# Nanobody replacements against a ketosteroid isomerase-like protein

The nanobody covered a patch of loops and adjoining strands on a ketosteroid isomerase-like protein from Alphaproteobacteria. This surface mixed charged side chains, small hydrophobic areas and exposed backbone.

Target sequence: MESAEKIARDYLAAVEARDLPRAKAFLAEDMVMLFPGGKRPPSLEQLVTNSKGRYQRIGKTIEGVDLCPAGDATIAYCYGTLHGVWPDGEAFDGIRFIDRFEIRDGKIQSQWVWNDSGEHRLARGGRN

Starting nanobody: EVQLVESGGGLVQPGGSLRLSCAASGRTFSTSNMGWFRQAPGQEREFVALIRLKSGRTDYSDSAKGRFTISRDNAKNTVYLQMNSLKPEDTGVYFCAAYNYGVPGEDYWGQGTQVTVSS

Folding the sequences together gives this model.
């Protein structure tokens, strides 16, 4: 069984590469996602579609992963910064994020995502 | 293969209550989550509540917590959304969804039921 840290890192890498079949292999059937703004995309395909409207390109620099036991699960907090290109072609970096993964039996049961992208968009003139 | 039929929508005054039902038929054993989303005109469909069918664990949006309760009747393959203390902001079309993320992932949606909260 792979470590919770490796599962979280490998999942995020698969999603960033848009390798959805590989990404889905890490997910429990009844996994749920919570994204900024209270959004809960019902599929990885919808997640990718939503991302295309927000970023020309998006990547993560993971600075660390903290692990916390939670009964028969392990919680992995992946944190770092986002970088990429806005739809208008302007590069960005330094958007802070935390992804919280609940992992049990080698599968991701839930993912909660926080980032300060809204603050960066406000600094660009409040564009929504 | 999976069919979802919502019912229970309608017009209600602020502070009132409604109970939505979503009856599932077909290959419901292939789905792992059932839930409710809503959409107001000109807005994105937003999450309201879900129940994980295997464990019974539930989750709610911030706007639904404390006012709405999702539950299930396994014998009838039906999921309910009890909505109390309704506000004009709750107005919209409420869609039942059944989905999972595993390999392979599938998602199914009902036709929607209108909820209107106005005085």
């Amino acid at each position: 069984m792979e470590s919770a840290e490796k599962i979280a890192r490998d999942y995020l890498a698969a999603v960033e590469a848009r390798d959805l079949p590989r990404a889905k292999a890490f997910l429990a059937e009844d996994m749920v996602m919570l994204f900024p703004g209270g959004k809960r995309p019902p599929s990885l395909e919808q997640l990718v579609t939503n991302s295309k409207g927000r970023y020309q390109r998006i990547g993560k620099t993971i600075e660390g992963v903290d692990l916390c036991p939670a009964g028969d699960a392990t919680i992995a907090y992946c944190y770092g910064t986002l970088h990429g290109v806005w739809p208008d072609g302007e590069a960005f970096d330094g958007i802070r994020f935390i992804d919280r993964f609940e992992i049990r039996d080698g599968k991701i049961q839930s993912q909660w995502v926080w980032n300060d992208s809204g603050e960066h968009r406000l600094a660009r003139g409040g564009r929504n | 293969e999976v069919q979802l039929v919502e019912s229970g929508g309608g017009l209600v005054q602020p502070g009132g209550s409604l109970r939505l039902s979503c009856a599932a038929s077909g290959r419901t054993f292939s789905t792992s989550n059932m839930g409710w989303f809503r959409q107001a005109p000109g807005q994105e469909r937003e999450f309201v509540a879900l129940i994980r069918l295997k464990s019974g664990r539930t989750d709610y949006s911030d706007s639904a917590k404390g006012r709405f309760t999702i539950s299930r009747d396994n014998a009838k393959n039906t999921v309910y959304l009890q909505m109390n203390s309704l506000k004009p902001e709750d107005t919209g079309v409420y869609f039942c969804a059944a989905y999972n993320y595993g390999v392979p992932g599938e998602d199914y949606w009902g036709q929607g039921t209108q909820v209107t909260v106005s005085s």

All structures and binding changes were computed, and none was checked by experiment. Residues are numbered sequentially along each chain, without an antibody numbering scheme.

Initially, the binder's CDR1 lay against target E29 and D30, CDR2 covered target V32 and formed salt bridges, and CDR3 reached target M31 and P42. Each round modified the reference, meaning the best design up to that point.

## Round 1: Y101Q

Y101Q was classified as affinity-neutral in the prediction and was not kept. The CDR3 tyrosine had rested against target L27, M31, M33, P42 and S43. Glutamine retained the L27 and M31 contacts and the backbone pairing with target E29, while another hydrogen bond moved from the target's P41 backbone to P42. The ring thus appeared dispensable.

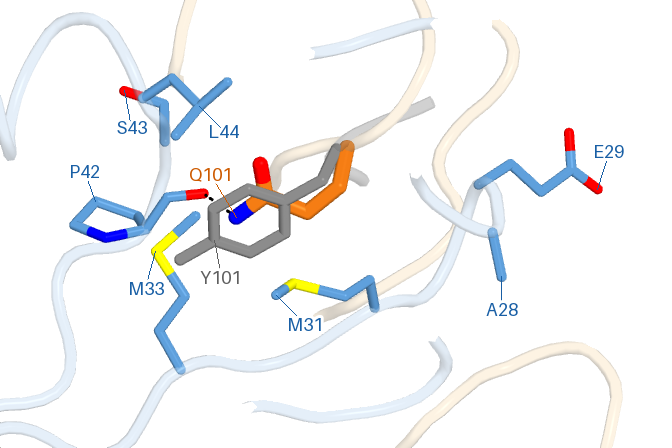
Y101Q near target E29, M31 and P42, with the old side chain gray, the new one orange and target residues blue. The close-ups each come from a single predicted structure, whose polar contacts are dashed; the text counts only contacts that most of the models share.

## Round 2: Y101R

The model suggested that Y101R lowered affinity. Arginine could not be placed reliably; its length and charge may have suited the partly hydrophobic site around target M31 less well than neutral tyrosine or glutamine.

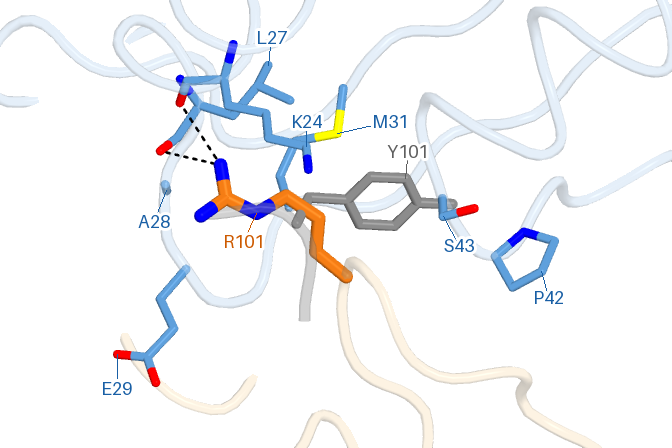
Y101R near target L27, M31 and P42.

## Round 3: D59T

The D59T variant's predicted affinity fell below the reference. The CDR2 aspartate had formed a salt bridge with target R40. The new geometry was uncertain, but loss of that charge pair was a plausible cause.

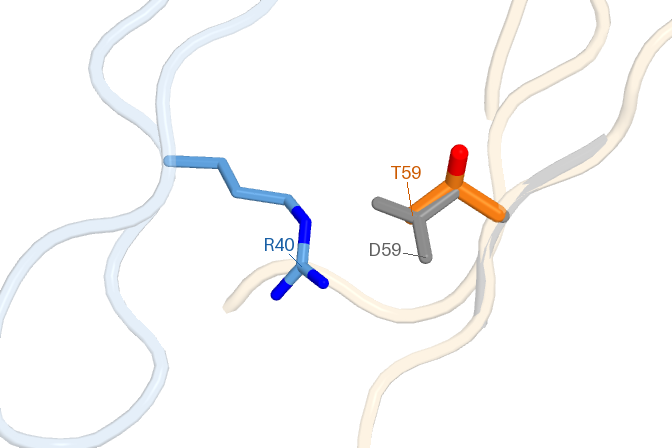
D59T beside target R40, overlaid on the earlier pose.

## Round 4: N33Q, R57K and D59S

For N33Q, R57K and D59S, the computed verdict was a loss of affinity. The original residues had bonded to the target's M31 backbone, E102 and R40, respectively. No dependable structure emerged, although serine, like threonine, removed the charge facing R40.

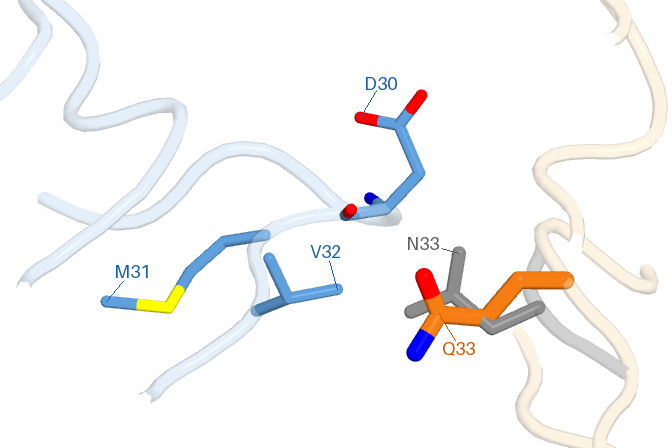
N33Q near target D30 and M31, overlaid on the earlier pose.

## Round 5: K54I, Y99V, Y101V and G102Y

After K54I, Y99V, Y101V and G102Y, the binder was predicted to hold more loosely. The set removed a lysine paired with target E29 and both rings touching target P42. The resulting pose was unresolved, and no single replacement could be blamed.

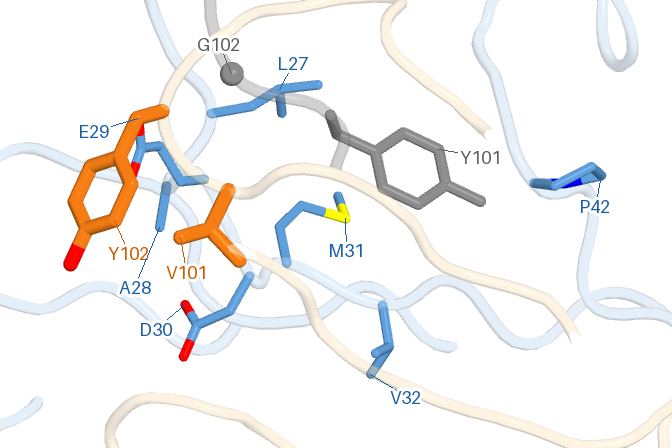
Y101V and G102Y near target E29 and P42, overlaid on the earlier pose.

## Round 6: N33M

The prediction classed N33M as affinity-reducing. The CDR1 asparagine had touched target D30 and hydrogen-bonded to the M31 backbone. Methionine, whose placement was uncertain, lacked the amide that probably suited this polar edge.

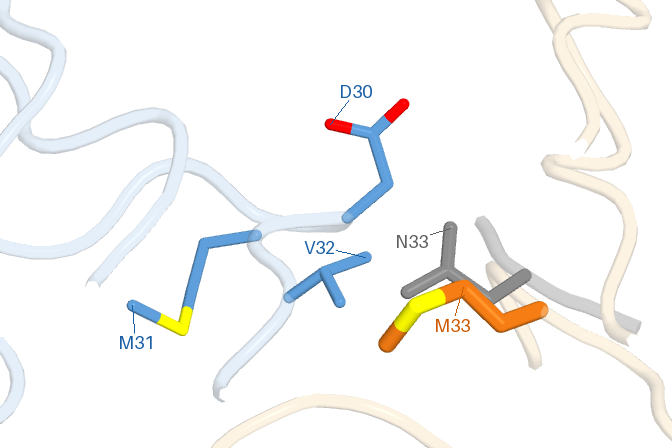
N33M near target D30, M31 and V32.

## Round 7: L50K, D59E and Y101Q

Modelling indicated weaker binding with L50K, D59E and Y101Q. The complex was poorly defined, but Y101Q alone had been neutral, casting suspicion on the charge introduced beside hydrophobic target V32 or the longer acid facing target R40.

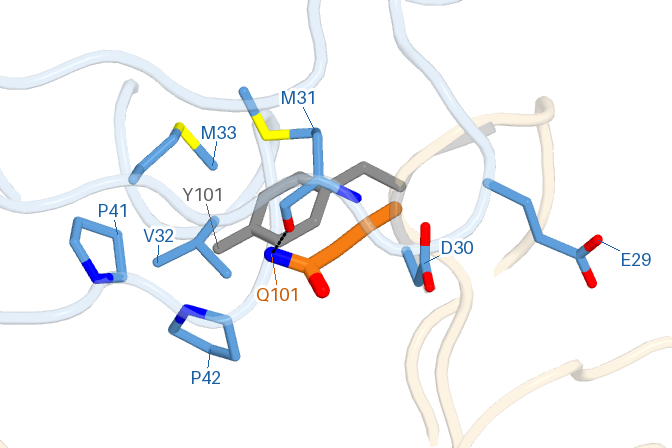
Y101Q near target E29, M31 and P42.

## Round 8: R52H

The R52H variant's expected affinity sank below the reference. The CDR2 arginine had lain across target D30 and V32 and hydrogen-bonded to the Q109 backbone. Histidine was probably too short to do both, though its position remained unclear.

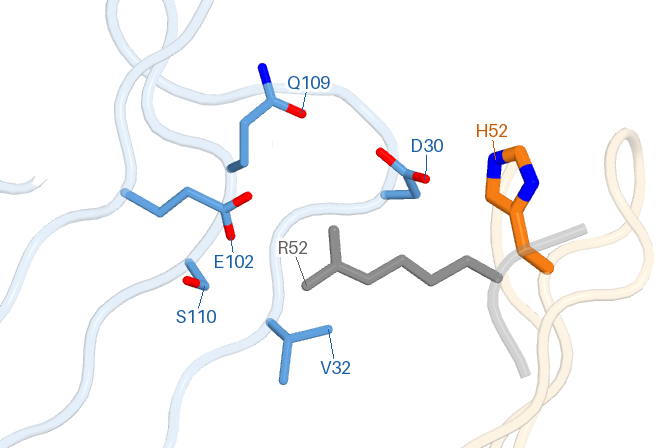
R52H near target D30, V32 and Q109.

## Round 9: L50R, D59Y, Y99F and Y101S

L50R, D59Y, Y99F and Y101S together read as a predicted loss of affinity. No trustworthy pose was found. Disturbed packing at target V32 and M31, or the missing charge opposite target R40, could each have contributed.

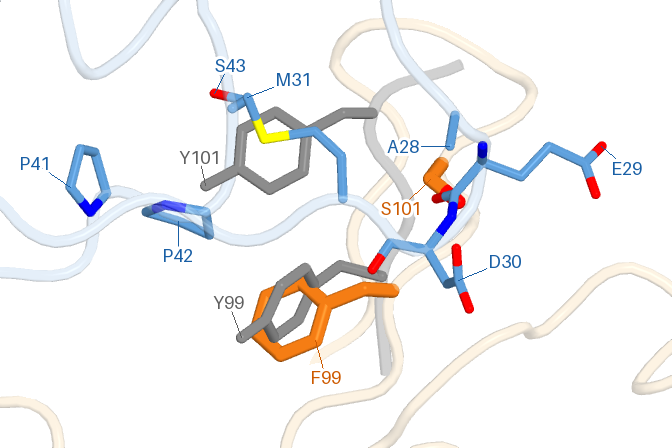
Y101S and Y99F near target M31 and P42, overlaid on the earlier pose.

## Round 10: V103E

After V103E, the binder was predicted to hold far more tightly, and it displaced the starting design as the reference. The CDR3 valine had only grazed target K24. Glutamate made no persistent contact, and binder W109 lost its contact with target P42, so the contacts did not explain the gain. Attraction to the positive K24 was one possibility.

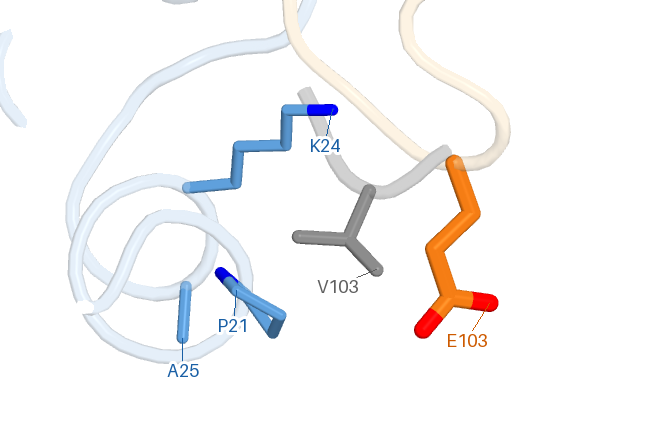
V103E near target P21, K24 and A25.

## Round 11: T31R, L50T, Y99A and G105R

The combination T31R, L50T, Y99A and G105R was classified computationally as strongly affinity-reducing. Binder T31 had hydrogen-bonded to target E29, while binder L50 and Y99 had covered target V32 and P42. With the pose unsettled, lost packing and repulsion between binder R105 and target K24 remained conjectures.

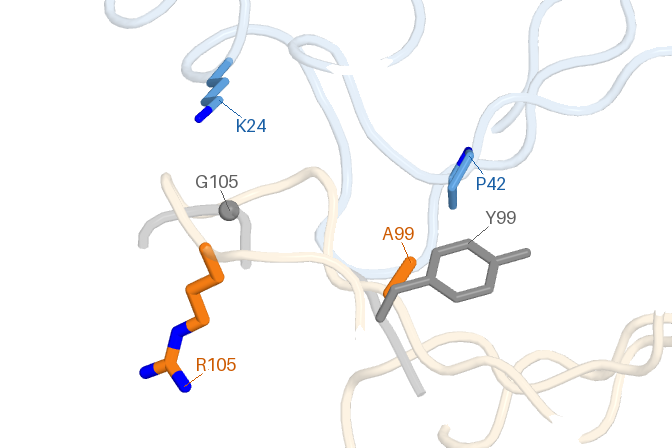
G105R and Y99A with target K24 and P42.

## Round 12: S32F, Y99F and G102T

The model suggested that S32F, Y99F and G102T left affinity much lower. Binder S32 and G102 had skimmed target D30 and E29, and binder Y99 had met target P42. Crowding by phenylalanine at position 32 was conceivable, but no reliable structure showed it.

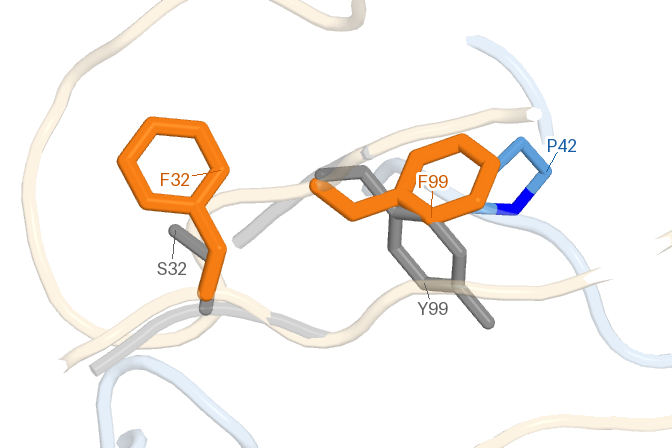
Y99F and S32F with target P42, overlaid on the earlier pose.

## Round 13: Y99W

The Y99W variant's predicted affinity rose far above the reference, and the replacement was kept. Both aromatic residues leaned on target P42 from CDR3. Proline rings associate favorably with aromatic faces, so the broader indole probably improved an existing contact.

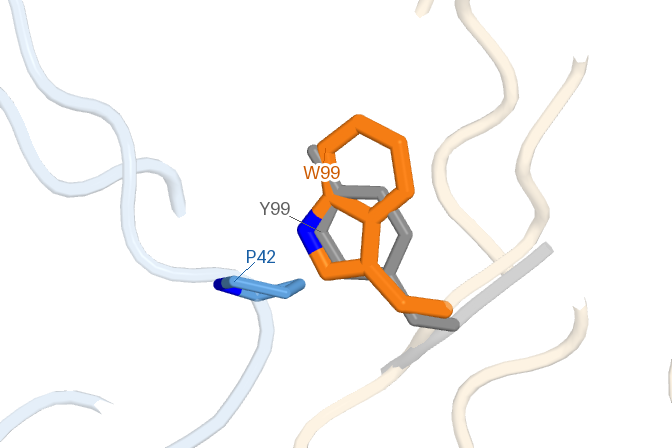
Y99W beside target P42.

## Round 14: N33S, R57P and G102V

For N33S, R57P and G102V, the computed verdict was a gain in affinity, and all were carried forward. Valine settled against target L27 and E29, where glycine had offered little, and binder S32 and K54 gained bonds to E29. These additions may have outweighed the loss of binder N33's hydrogen bonds and binder R57's salt bridge with target E102.

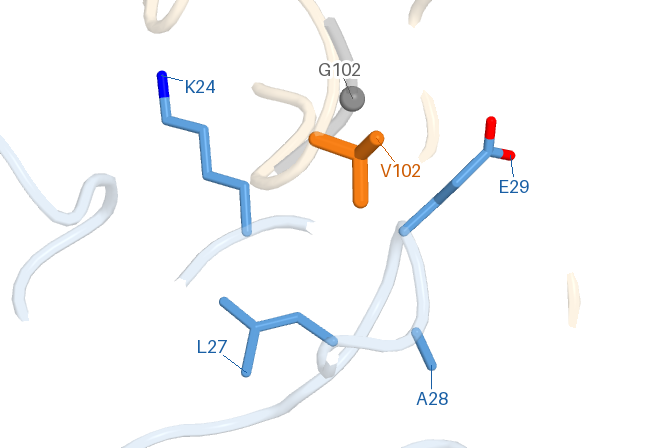
G102V near target K24, L27 and E29.

## Round 15: S32R

After S32R, the binder was expected to hold far more loosely. The CDR1 serine had fitted against target E29 and D30 and hydrogen-bonded to the E29 backbone. Arginine merely brushed D30, suggesting that close fit mattered more here than complementary charge.

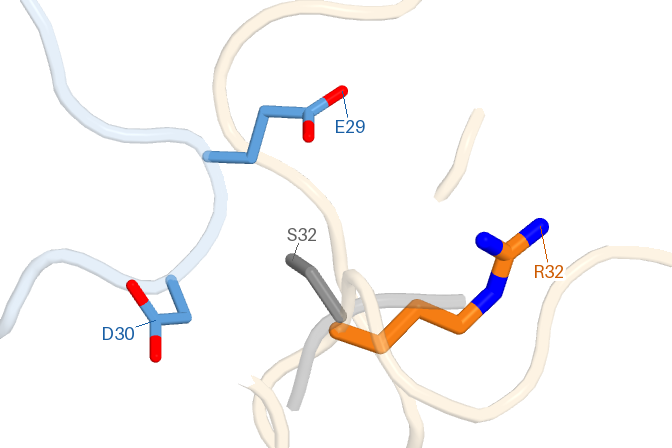
S32R beside target E29 and D30.

## Round 16: S32G, L50F and R52S

The prediction classed S32G, L50F and R52S together as strongly affinity-reducing. Their arrangement was undetermined. However, serine could hardly have reproduced binder R52's bonds to target D30 and Q109, and the other replacements may have disturbed the fit at target E29 and V32.

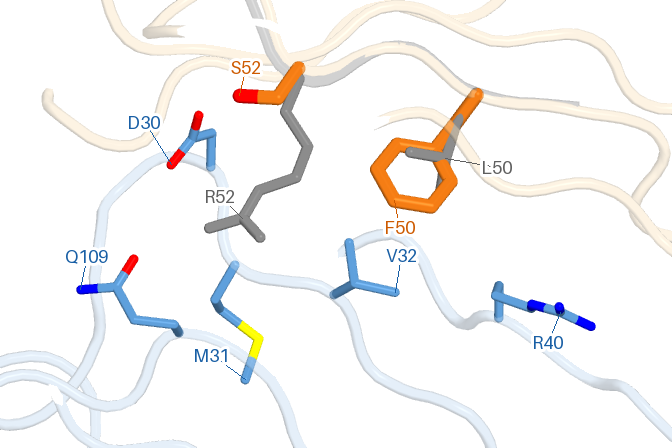
R52S and L50F near target D30, V32 and Q109, overlaid on the earlier pose.

## Round 17: S33N, P57I, N100R and Y101Q

Modelling indicated that S33N, P57I, N100R and Y101Q raised affinity, and this variant became the reference. The restored asparagine hydrogen-bonded to the target backbone at D30 and M31, and glutamine did so at M31 and P42. Arginine turned a packing contact with target E29 into a salt bridge, while isoleucine, like proline, made no lasting contact.

Elsewhere, binder W99 and V102 gained hydrogen bonds to target P42 and K24, although binder S32 lost its contacts. The added polar bonding offered a likely explanation, but the credit belonged to the whole set.

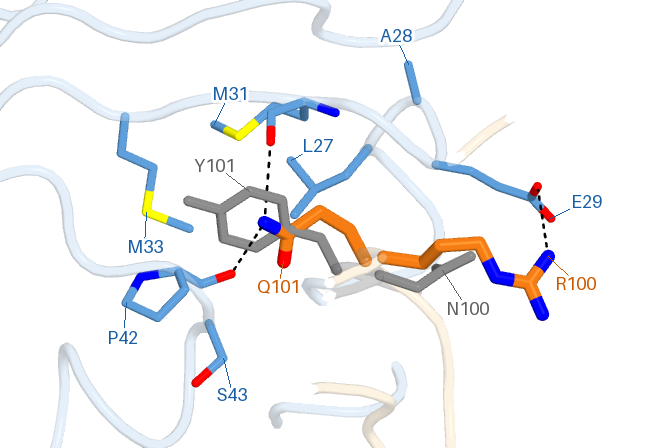
Y101Q and N100R near target E29, M31 and P42.

## The resulting design

The round 17 variant was the best overall, with predicted binding far stronger than at the start. Its net replacements were R57I, Y99W, N100R, Y101Q, G102V and V103E.

Final nanobody: EVQLVESGGGLVQPGGSLRLSCAASGRTFSTSNMGWFRQAPGQEREFVALIRLKSGITDYSDSAKGRFTISRDNAKNTVYLQMNSLKPEDTGVYFCAAWRQVEPGEDYWGQGTQVTVSS

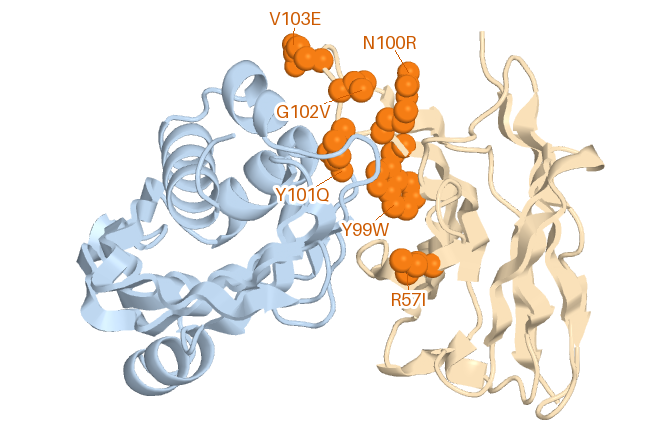
The final complex, with the target pale blue, the binder pale orange and side chains differing from the start as orange spheres.

## What the target wanted from a binder

The predictions most clearly favored two CDR3 features, each tested alone: tryptophan at position 99 against target P42, and glutamate at 103, which paired with target K24 in the final model. Binder position 101 accepted tyrosine or glutamine, both neutral and able to combine packing with hydrogen bonds to the target backbone. Arginine at 100 and valine at 102, both facing target E29, were favored as parts of combinations.

Outside CDR3, the preferred designs kept leucine at 50 against target V32, a long arginine at 52 reaching target D30 and Q109, and aspartate at 59 opposite target R40. They carried small polar residues at 32 and 33, whereas the salt bridge from position 57 appeared expendable. The predictions argued against arginine at binder positions 32 or 101, methionine at 33, shortening the side chain at 52 and removing the negative charge at 59.